# Minibinder mutations against the cysteine protease Prp

The target was the ribosomal processing cysteine protease Prp from Clostridia, possibly a single domain of it.

Target sequence: MIKVEFFVDAGDNIRGFSIKGHAEYAEYGRDIVCAAVSAVSQTAVIGLQKLLGKKPEVFQEKGKLVCMLPKDLDGEERKIGEVVFKTMYYGLEAIKNEYEGYLSLIWRRCES

Starting minibinder sequence: SNNPLYSKEEAKEILENLKELAKEDGIDIEELVKIAEEYEEDDDKFILLVGFIAFYVIMARRQ

In silico complex, binder last:
């Protein structure tokens, strides 16, 4: 199962996302859900990197991708981030609707 | 660099799985596969294209 978490702070600002998990259900590279999730998430990261003056913080290790917005974005840049993350969420939701047991998609409250 | 959840070698296996799934469902991805294979020596582009083909197949199966 692939687990996607979107992080929201106390002010209801979308801070970023994390994606964890390998294709535990699909044998060796047959996980089309993982491929689709990767394409949607990579597109979102590309959008943030191109549209924001300050680049997002991206962390990666085996089977994990984390993307977090810089804390010092202005109001316009925060709106751009919000639109990109919501678009990403809706794309992942469409994947989840076709493969419900393969993708977990949740919103999580965070302090920062 | 764009960082995928899977390796280039896993992407090759995913592409083979996509061919089988698309054939079973009558979804034509032959041209998309040829485009992706054209970039097989460019890891980032190949992986991204395989991901978009996967997304296309998933969405086409909804119908």
């Amino acid at each position: 199962m692939i687990k996607v978490e979107f992080f929201v702070d106390a002010g209801d600002n979308i801070r970023g996302f994390s994606i964890k998990g390998h294709a535990e259900y699909a044998e060796y590279g047959r996980d089309i859900v993982c491929a689709a999730v990767s394409a949607v998430s990579q597109t979102a990261v590309i959008g943030l990197q191109k549209l924001l003056g300050k680049k997002p913080e991206v962390f990666q290790e085996k089977g994990k991708l984390v993307c977090m917005l810089p804390k010092d974005l202005d109001g316009e840049e925060r709106k751009i981030g919000e639109v990109v993350f919501k678009t990403m969420y809706y794309g992942l939701e469409a994947i989840k609707n076709e493969y419900e047991g393969y993708l977990s998609l949740i919103w999580r409250r965070c302090e920062s | 660099s764009n960082n995928p959840l899977y390796s280039k070698e896993e992407a090759k296996e995913i592409l083979e799985n996509l061919k089988e799934l698309a054939k079973e469902d009558g979804i034509d991805i032959e041209e998309l596969v040829k485009i992706a294979e054209e970039y097989e020596e460019d890891d980032d582009k190949f992986i991204l294209l395989v991901g978009f083909i996967a997304f296309y197949v998933i969405m086409a199966r909804r119908q």

Binding was never measured, and all structures and outcomes described here are computed predictions.

## 1. E20Q

E20Q left predicted binding essentially unchanged. E20, in the binder's first helix, had no steady contact with the target, and the neutral glutamine only grazed target Y28. A salt bridge appeared elsewhere, between binder E10 and target K62, without apparent benefit. The starting design remained the parent.

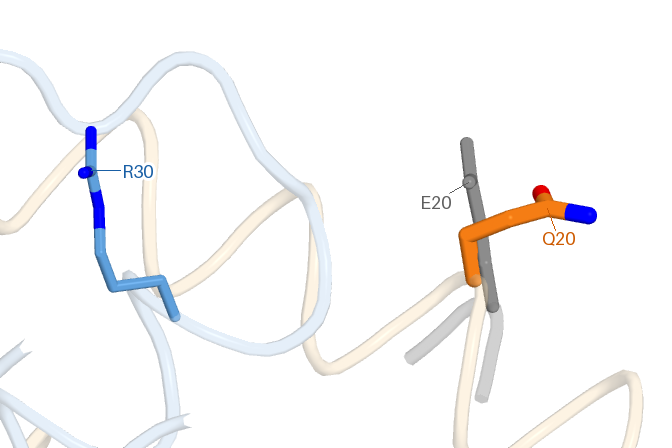
E20Q near target R30, with the old side chain in gray, the new one in orange and target residues in blue. Each close-up shows one of several predicted models, with close polar atoms joined by dashes; a bond that most other predictions lack is treated as absent in the text.

## 2. R62A

The R62A mutant ranked better than the parent. At the end of the binder's third helix, R62 had packed against target E98 and formed a salt bridge with it. Alanine kept the packing without the charge, while the backbone of binder N3 gained a hydrogen bond to target Q42. The salt bridge was evidently dispensable, perhaps because holding a flexible arginine in place cost as much as the pairing returned. R62A was carried forward.

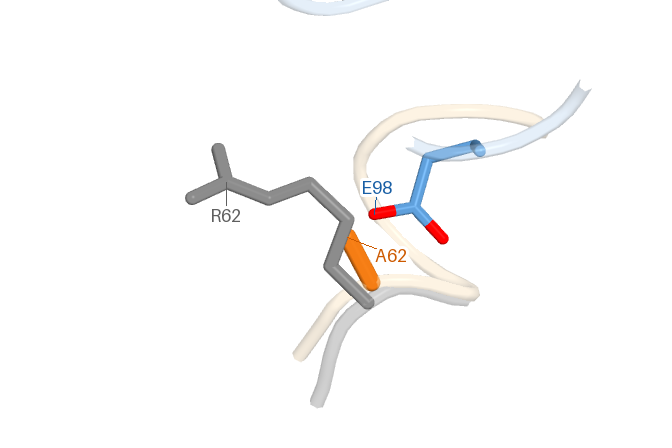
R62A beside target E98.

## 3. N17Y

N17Y ranked about level with the parent. In the first helix, binder N17 had hydrogen-bonded to target Y28 and D31 and rested against Y28. Tyrosine exchanged these contacts for packing on target R30 and I32. The binder's N-terminal loop also lost backbone hydrogen bonds to target Q42 and Q60. The gains and losses may have cancelled, and the mutation was not kept.

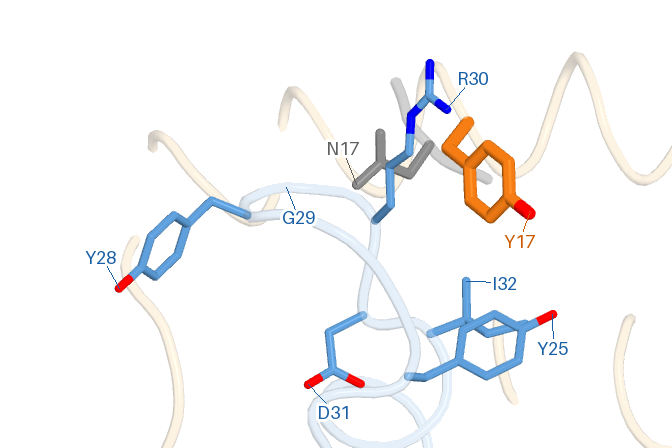
N17Y with target Y25 and Y28 through I32.

## 4. A54K

The predicted effect of A54K was strongly negative. Binder A54, in the third helix, had sat against target I32, A35 and A36, a nonpolar patch well suited to a methyl group. The mutant could not be placed on the target with confidence, so its contacts were unknown. A long, charged lysine probably had neither room nor a polar partner there. The parent was retained.

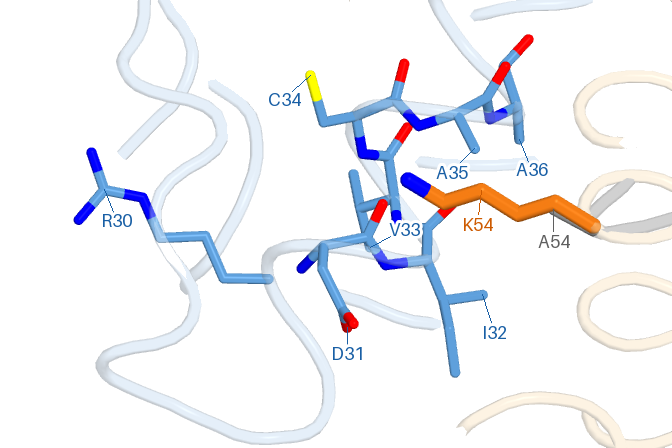
A54K, with the mutant laid onto the parent's pose, beside target R30 through A36.

## 5. N17Y+F52H

With N17Y+F52H, predicted binding stayed much the same. Binder Y17 again traded the asparagine's hydrogen bonds for packing on target R30 and I32. In the third helix, H52 preserved the phenylalanine's contact with target A39 and added a hydrogen bond to target T43. Since N17Y alone had also been neutral, histidine appeared to be tolerated without clear benefit in this background. Neither mutation was adopted.

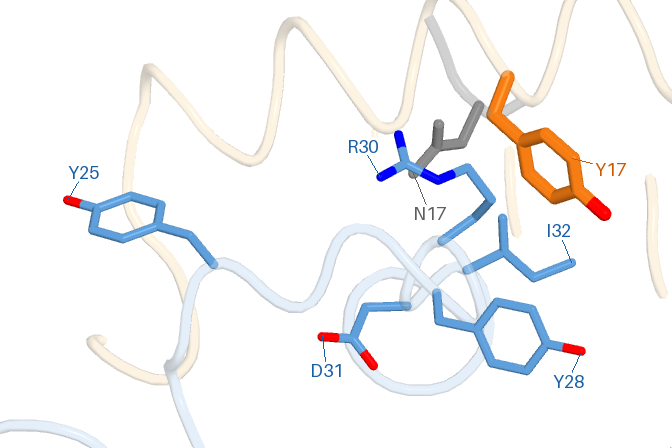
The N17Y mutation with target Y25, Y28, R30, D31 and I32.

## 6. N17T+F52D

N17T+F52D ranked worse, and its binding pose was too uncertain to interpret. The parent had used N17 to hydrogen-bond with target Y28 and D31, and F52 to cover target A39. Threonine may have been too short to keep those bonds, and aspartate would have put a charge against a nonpolar surface. Either could have caused the decline, and both were discarded.

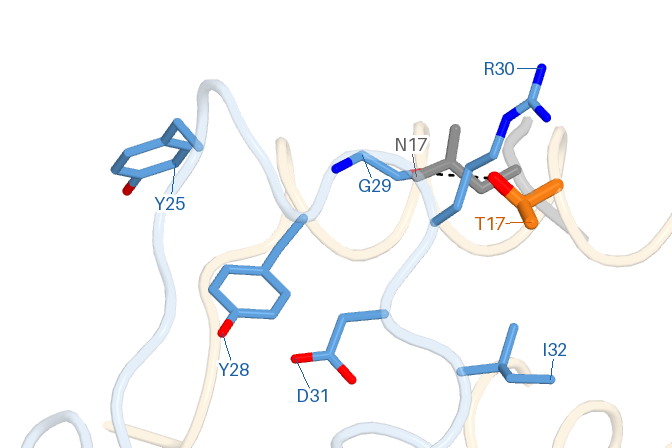
The N17T mutation with target Y25 and Y28 through I32.

## 7. E20F

E20F made no appreciable difference to the ranking. Binder E20 had only brushed target Y28, and phenylalanine found no steady partner. The binder's N-terminal loop swapped hydrogen bonds with target Q42 and Q60 for others with S38 and G63, to no net effect. Together with E20Q, this suggested that position 20 lay outside the useful interface. The parent stayed the same.

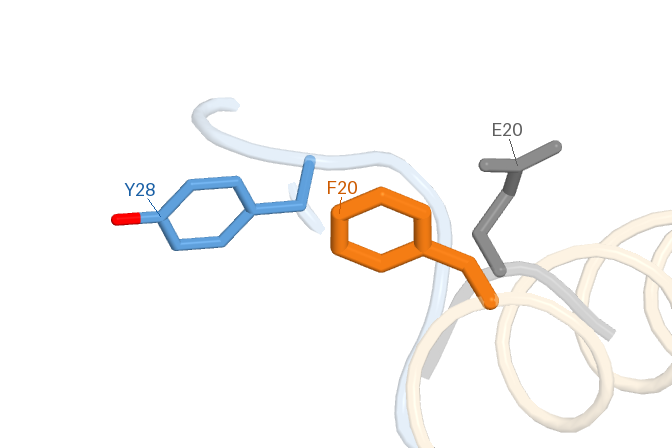
E20F near target Y28.

## 8. L5F+F52H

L5F+F52H was a better predicted binder. In the N-terminal loop, L5 had packed on target I19, S38, K64 and L65. Phenylalanine kept I19, K64 and L65 and reached C34 and G63 in place of S38. Binder H52 again lay on target A39 and hydrogen-bonded to T43. The loop also exchanged its bonds to target Q42 and Q60 for one from N3 to target S38 and a backbone pairing between P4 and target G63.

The larger ring may have filled its largely hydrophobic site more fully, but L5F was never tested alone, so the gain belonged to the pair. This mutant became the parent.

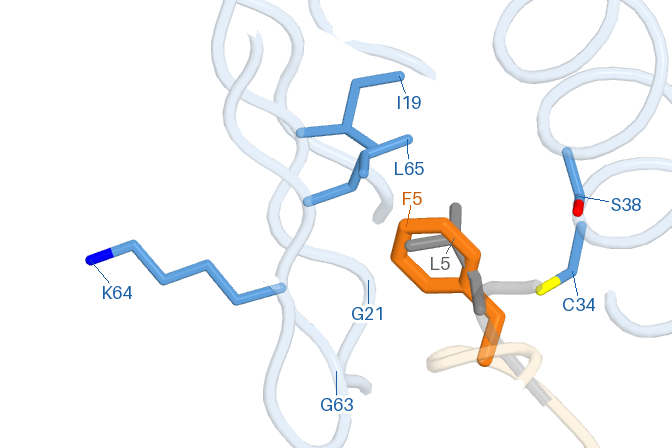
The L5F mutation among target I19, G21, C34, S38, G63, K64 and L65.

## 9. P4V+N17A

Predicted binding was reduced by P4V+N17A. Binder V4 kept the proline's packing on target Q60 and K64 and its backbone bond to G63, and added L65. Its neighbor F5, however, shifted from target K64 and L65 toward S38. Binder A17 touched target R30 but could not make the asparagine's hydrogen bond to D31. A looser loop or the lost bond could each account for the result, and the pair was dropped.

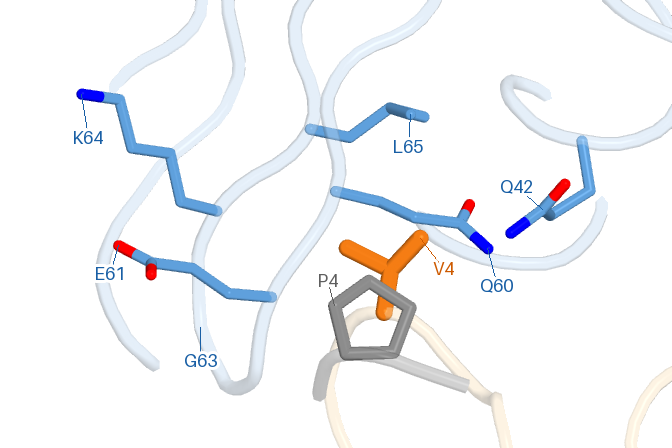
The P4V mutation with target Q42, Q60, E61, G63, K64 and L65.

## 10. Y6V

Y6V ranked higher than the parent. The tyrosine, in the binder's N-terminal loop, had packed on target C34 and A35, whereas valine touched only A35. Binder F5 gained contact with target S38 and binder I14 with target I32, although A54 and F55 drew away from target A35 and A36, respectively. A compact side chain may have let its neighbors settle more comfortably against the target helix. Y6V was kept.

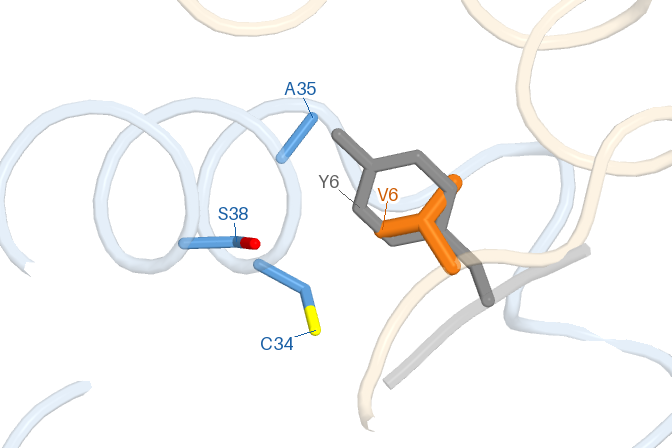
Y6V beside target C34, A35 and S38.

## 11. I14N

The I14N mutant was a poorer predicted binder. From the first helix, I14 had packed across target G29, D31, I32 and A35. Asparagine stayed against D31 and hydrogen-bonded to its backbone but let go of the others. The new bond apparently did not repay the loss of hydrophobic cover over I32 and A35, so isoleucine was retained.

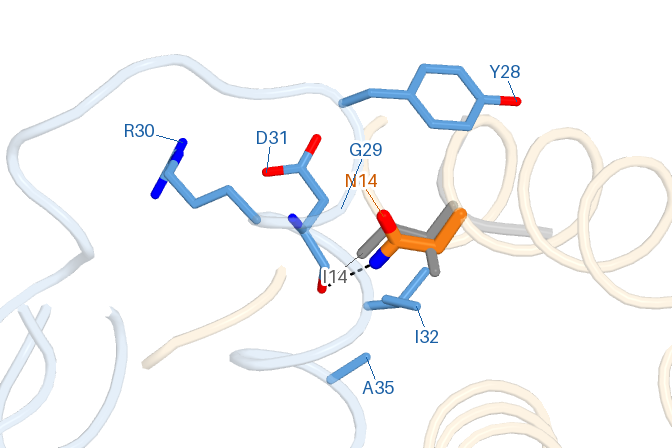
I14N with target Y28 through I32 and A35.

## 12. V6I

V6I had a roughly neutral predicted effect. The extra carbon let this binder loop residue reach target C34 as well as A35. Tyrosine had touched both too, so reaching C34 did not seem to be what mattered. The site appeared to accept either branched aliphatic residue, and the parent kept valine.

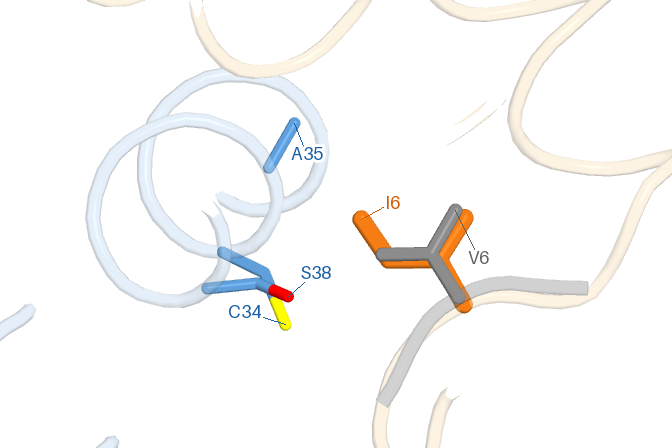
V6I beside target C34, A35 and S38.

## 13. N17Y

On the current parent, N17Y improved predicted binding. Binder N17 now made only a glancing contact with target R30, and tyrosine replaced it with packing on R30 and I32. Binder R61 lost its hydrogen bond to target Y99.

In mutants 3 and 5, the same substitution had displaced hydrogen bonds to target Y28 and D31. Here those bonds were already absent, so the ring probably added packing with less to give up. N17Y was carried forward.

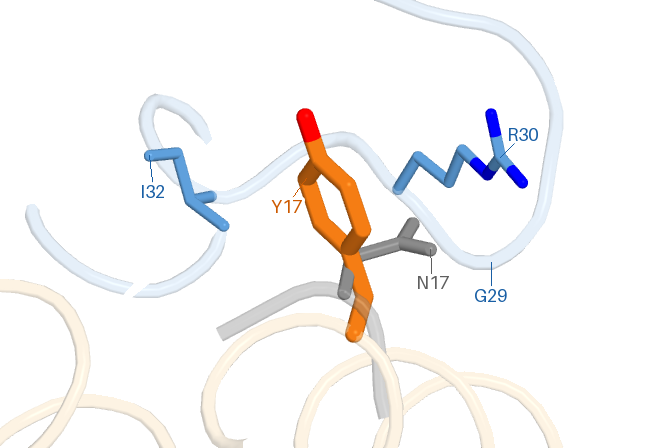
N17Y against target G29, R30 and I32.

## 14. G51E

G51E ranked far lower. Glycine in the binder's third helix had lain just within reach of target A35, A36 and A39. Glutamate packed on A35, S38 and A39 and hydrogen-bonded to S38, but binder L48 lost target A39 and binder A54 lost target A36. New contacts from binder F55 to target A36 and from R61 to target Y99 did not compensate.

Glycine probably allowed the helices to approach closely, while glutamate wedged a charge into a tight, mostly nonpolar space. The mutation was rejected.

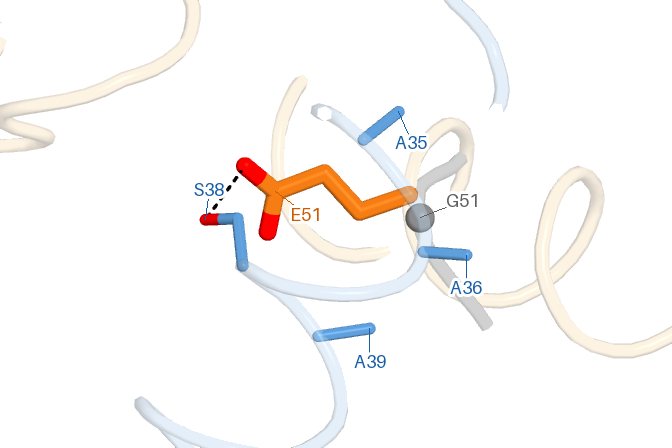
G51E facing target A35, A36, S38 and A39.

## 15. L18R

Predicted binding fell sharply with L18R. Arginine still touched target I32 from the first helix, as leucine had. Around it, binder I14 lost target A35, Y17 lost target I32 and M59 lost target I95, while F55 and I58 picked up target A36 and I95, respectively. The long, charged side chain likely disturbed the hydrophobic cluster around I32, and possibly the binder's own core. Leucine stayed.

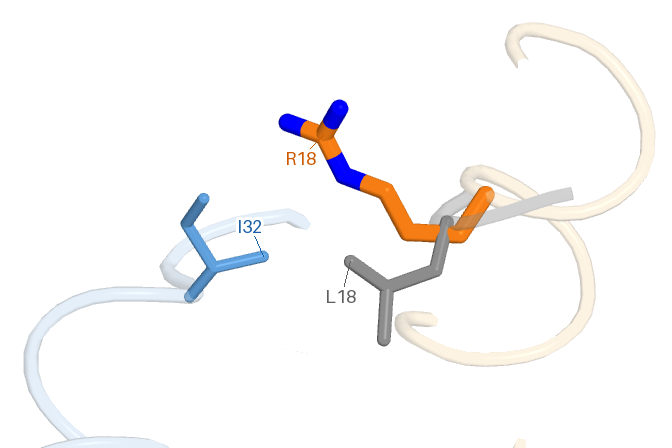
L18R beside target I32.

## 16. N3D+D25S

The predicted effect of N3D+D25S was positive. In the N-terminal loop, D3 hydrogen-bonded to target S38 just as N3 had. Binder position 25, in the first helix, had no steady target contact before or after. A carboxylate can be a stronger acceptor for a serine hydroxyl than an amide, but the contacts did not explain the gain or show which mutation produced it. Both entered the parent.

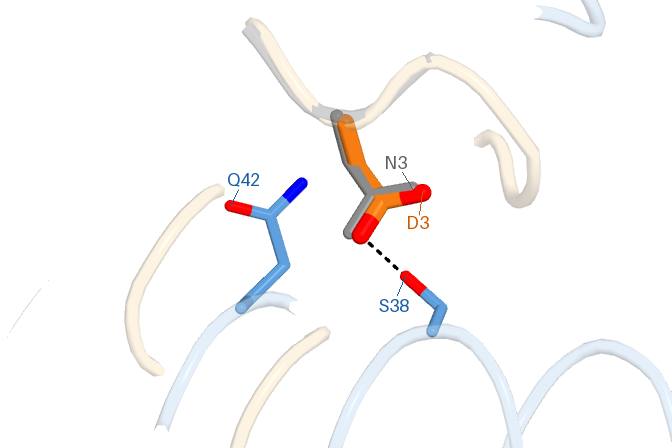
The N3D mutation near target S38 and Q42.

## 17. M59K+A62H

M59K+A62H ranked below the parent. Near the end of the third helix, binder M59 had packed on target A94 and I95, and lysine held only A94. Binder H62 kept the alanine's contact with target E98 and added a hydrogen bond. Losing nonpolar contact with I95 was a plausible cause, though the mutations were not separated. As with R62, a polar link to E98 did not ensure a better rank. Neither was kept.

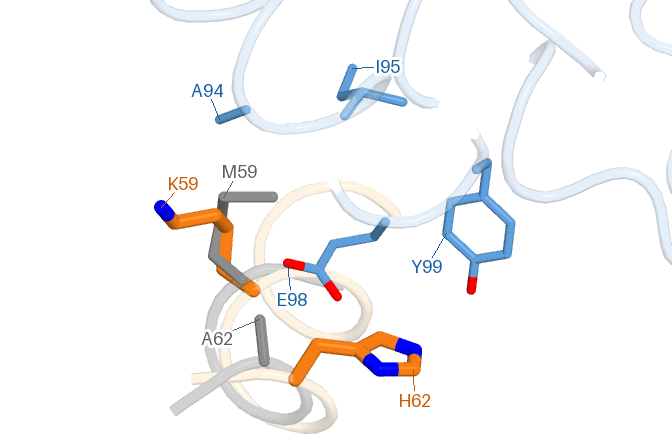
M59K+A62H with target A94, I95, E98 and Y99.

## 18. P4A

P4A reduced predicted binding. Alanine in the binder's N-terminal loop kept both the packing on target Q60 and the backbone hydrogen bond to target G63, so the contacts offered no explanation. Proline restricts its own backbone and may have held the loop in a shape ready to bind, which would also fit the decline with P4V+N17A. Proline was retained.

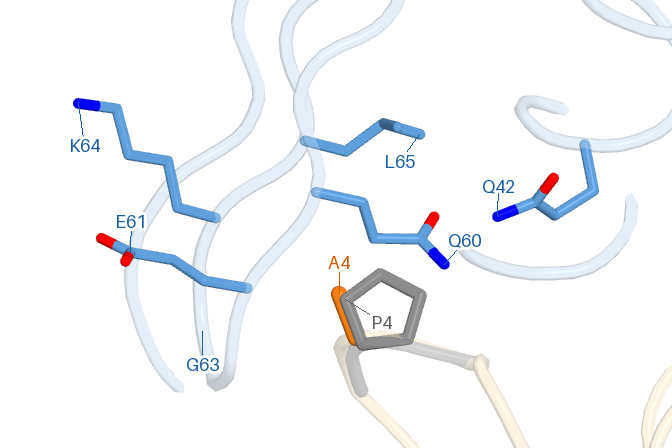
P4A with target Q42, Q60, E61, G63, K64 and L65.

## 19. P4H

P4H was a much poorer predicted binder. Histidine left the proline's contacts with target Q60 and G63 and paired its backbone with target K62. Binder F5 took over the bond to G63 and gained one to Q60, but lost its packing on target L65. Hydrogen bonds from binder N2 to target Q60 and from D3 to target S38 also disappeared. The loop appeared to have slipped out of register, again consistent with a shaping role for proline. The mutation was discarded.

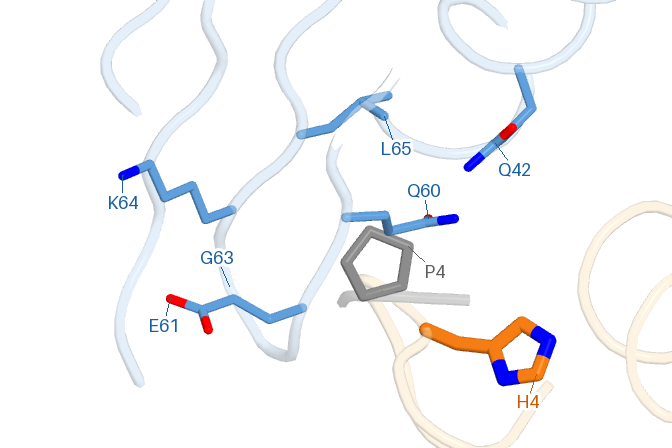
P4H with target Q42, Q60, E61, G63, K64 and L65.

## The best design and what Prp favored

The best design was mutant 16, which combined N3D+L5F+Y6V+N17Y+D25S+F52H+R62A. It ranked far better than the starting design, and its interface was predicted with confidence.

Final sequence: SNDPFVSKEEAKEILEYLKELAKESGIDIEELVKIAEEYEEDDDKFILLVGHIAFYVIMARAQ

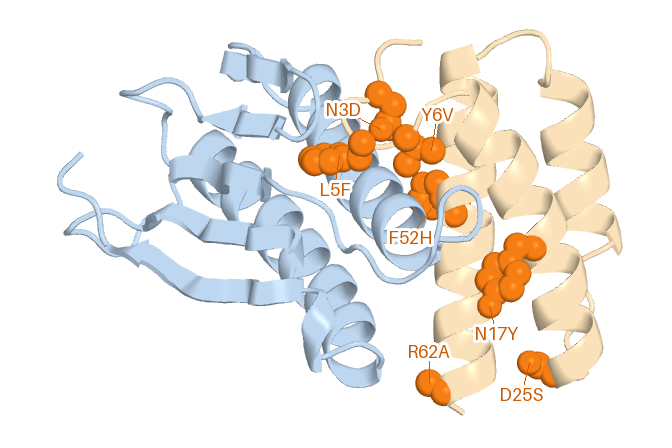
The final complex, with the target in pale blue, the binder in pale orange and side chains that differ from the start as orange spheres.

The predictions favored close, nonpolar packing on target I32, A35, A36 and A39. From the binder's first helix, this called for hydrophobic I14 and L18, with Y17 helping once the asparagine's hydrogen bonds had lapsed. From the third helix, it called for very small residues at 51 and 54. Binder H52 offered a ring over target A39 and a hydrogen bond to T43, although it showed no benefit in isolation from L5F. Further along, binder F55, I58 and M59 covered target V40, G91, A94, I95, E98 and Y99, and alanine was preferred to arginine at 62. Binder L48, which rested on target A39, was never varied, nor were F55 and I58.

In the N-terminal loop, the predictions favored proline at 4, paired by its backbone with target G63, and valine or isoleucine at 6 over target A35. The best design also had F5 against target I19 and L65 and D3 bonded to target S38, each introduced as part of a pair. Binder position 20 was indifferent to both substitutions tried.

The changes to avoid were long, charged side chains at binder positions 18, 51 and 54, a polar residue at 14, and replacement of P4. Mutants with D52 or K59 also ranked lower, though each carried a second mutation. On this surface, an added hydrogen bond did not make up for lost nonpolar packing in the predictions.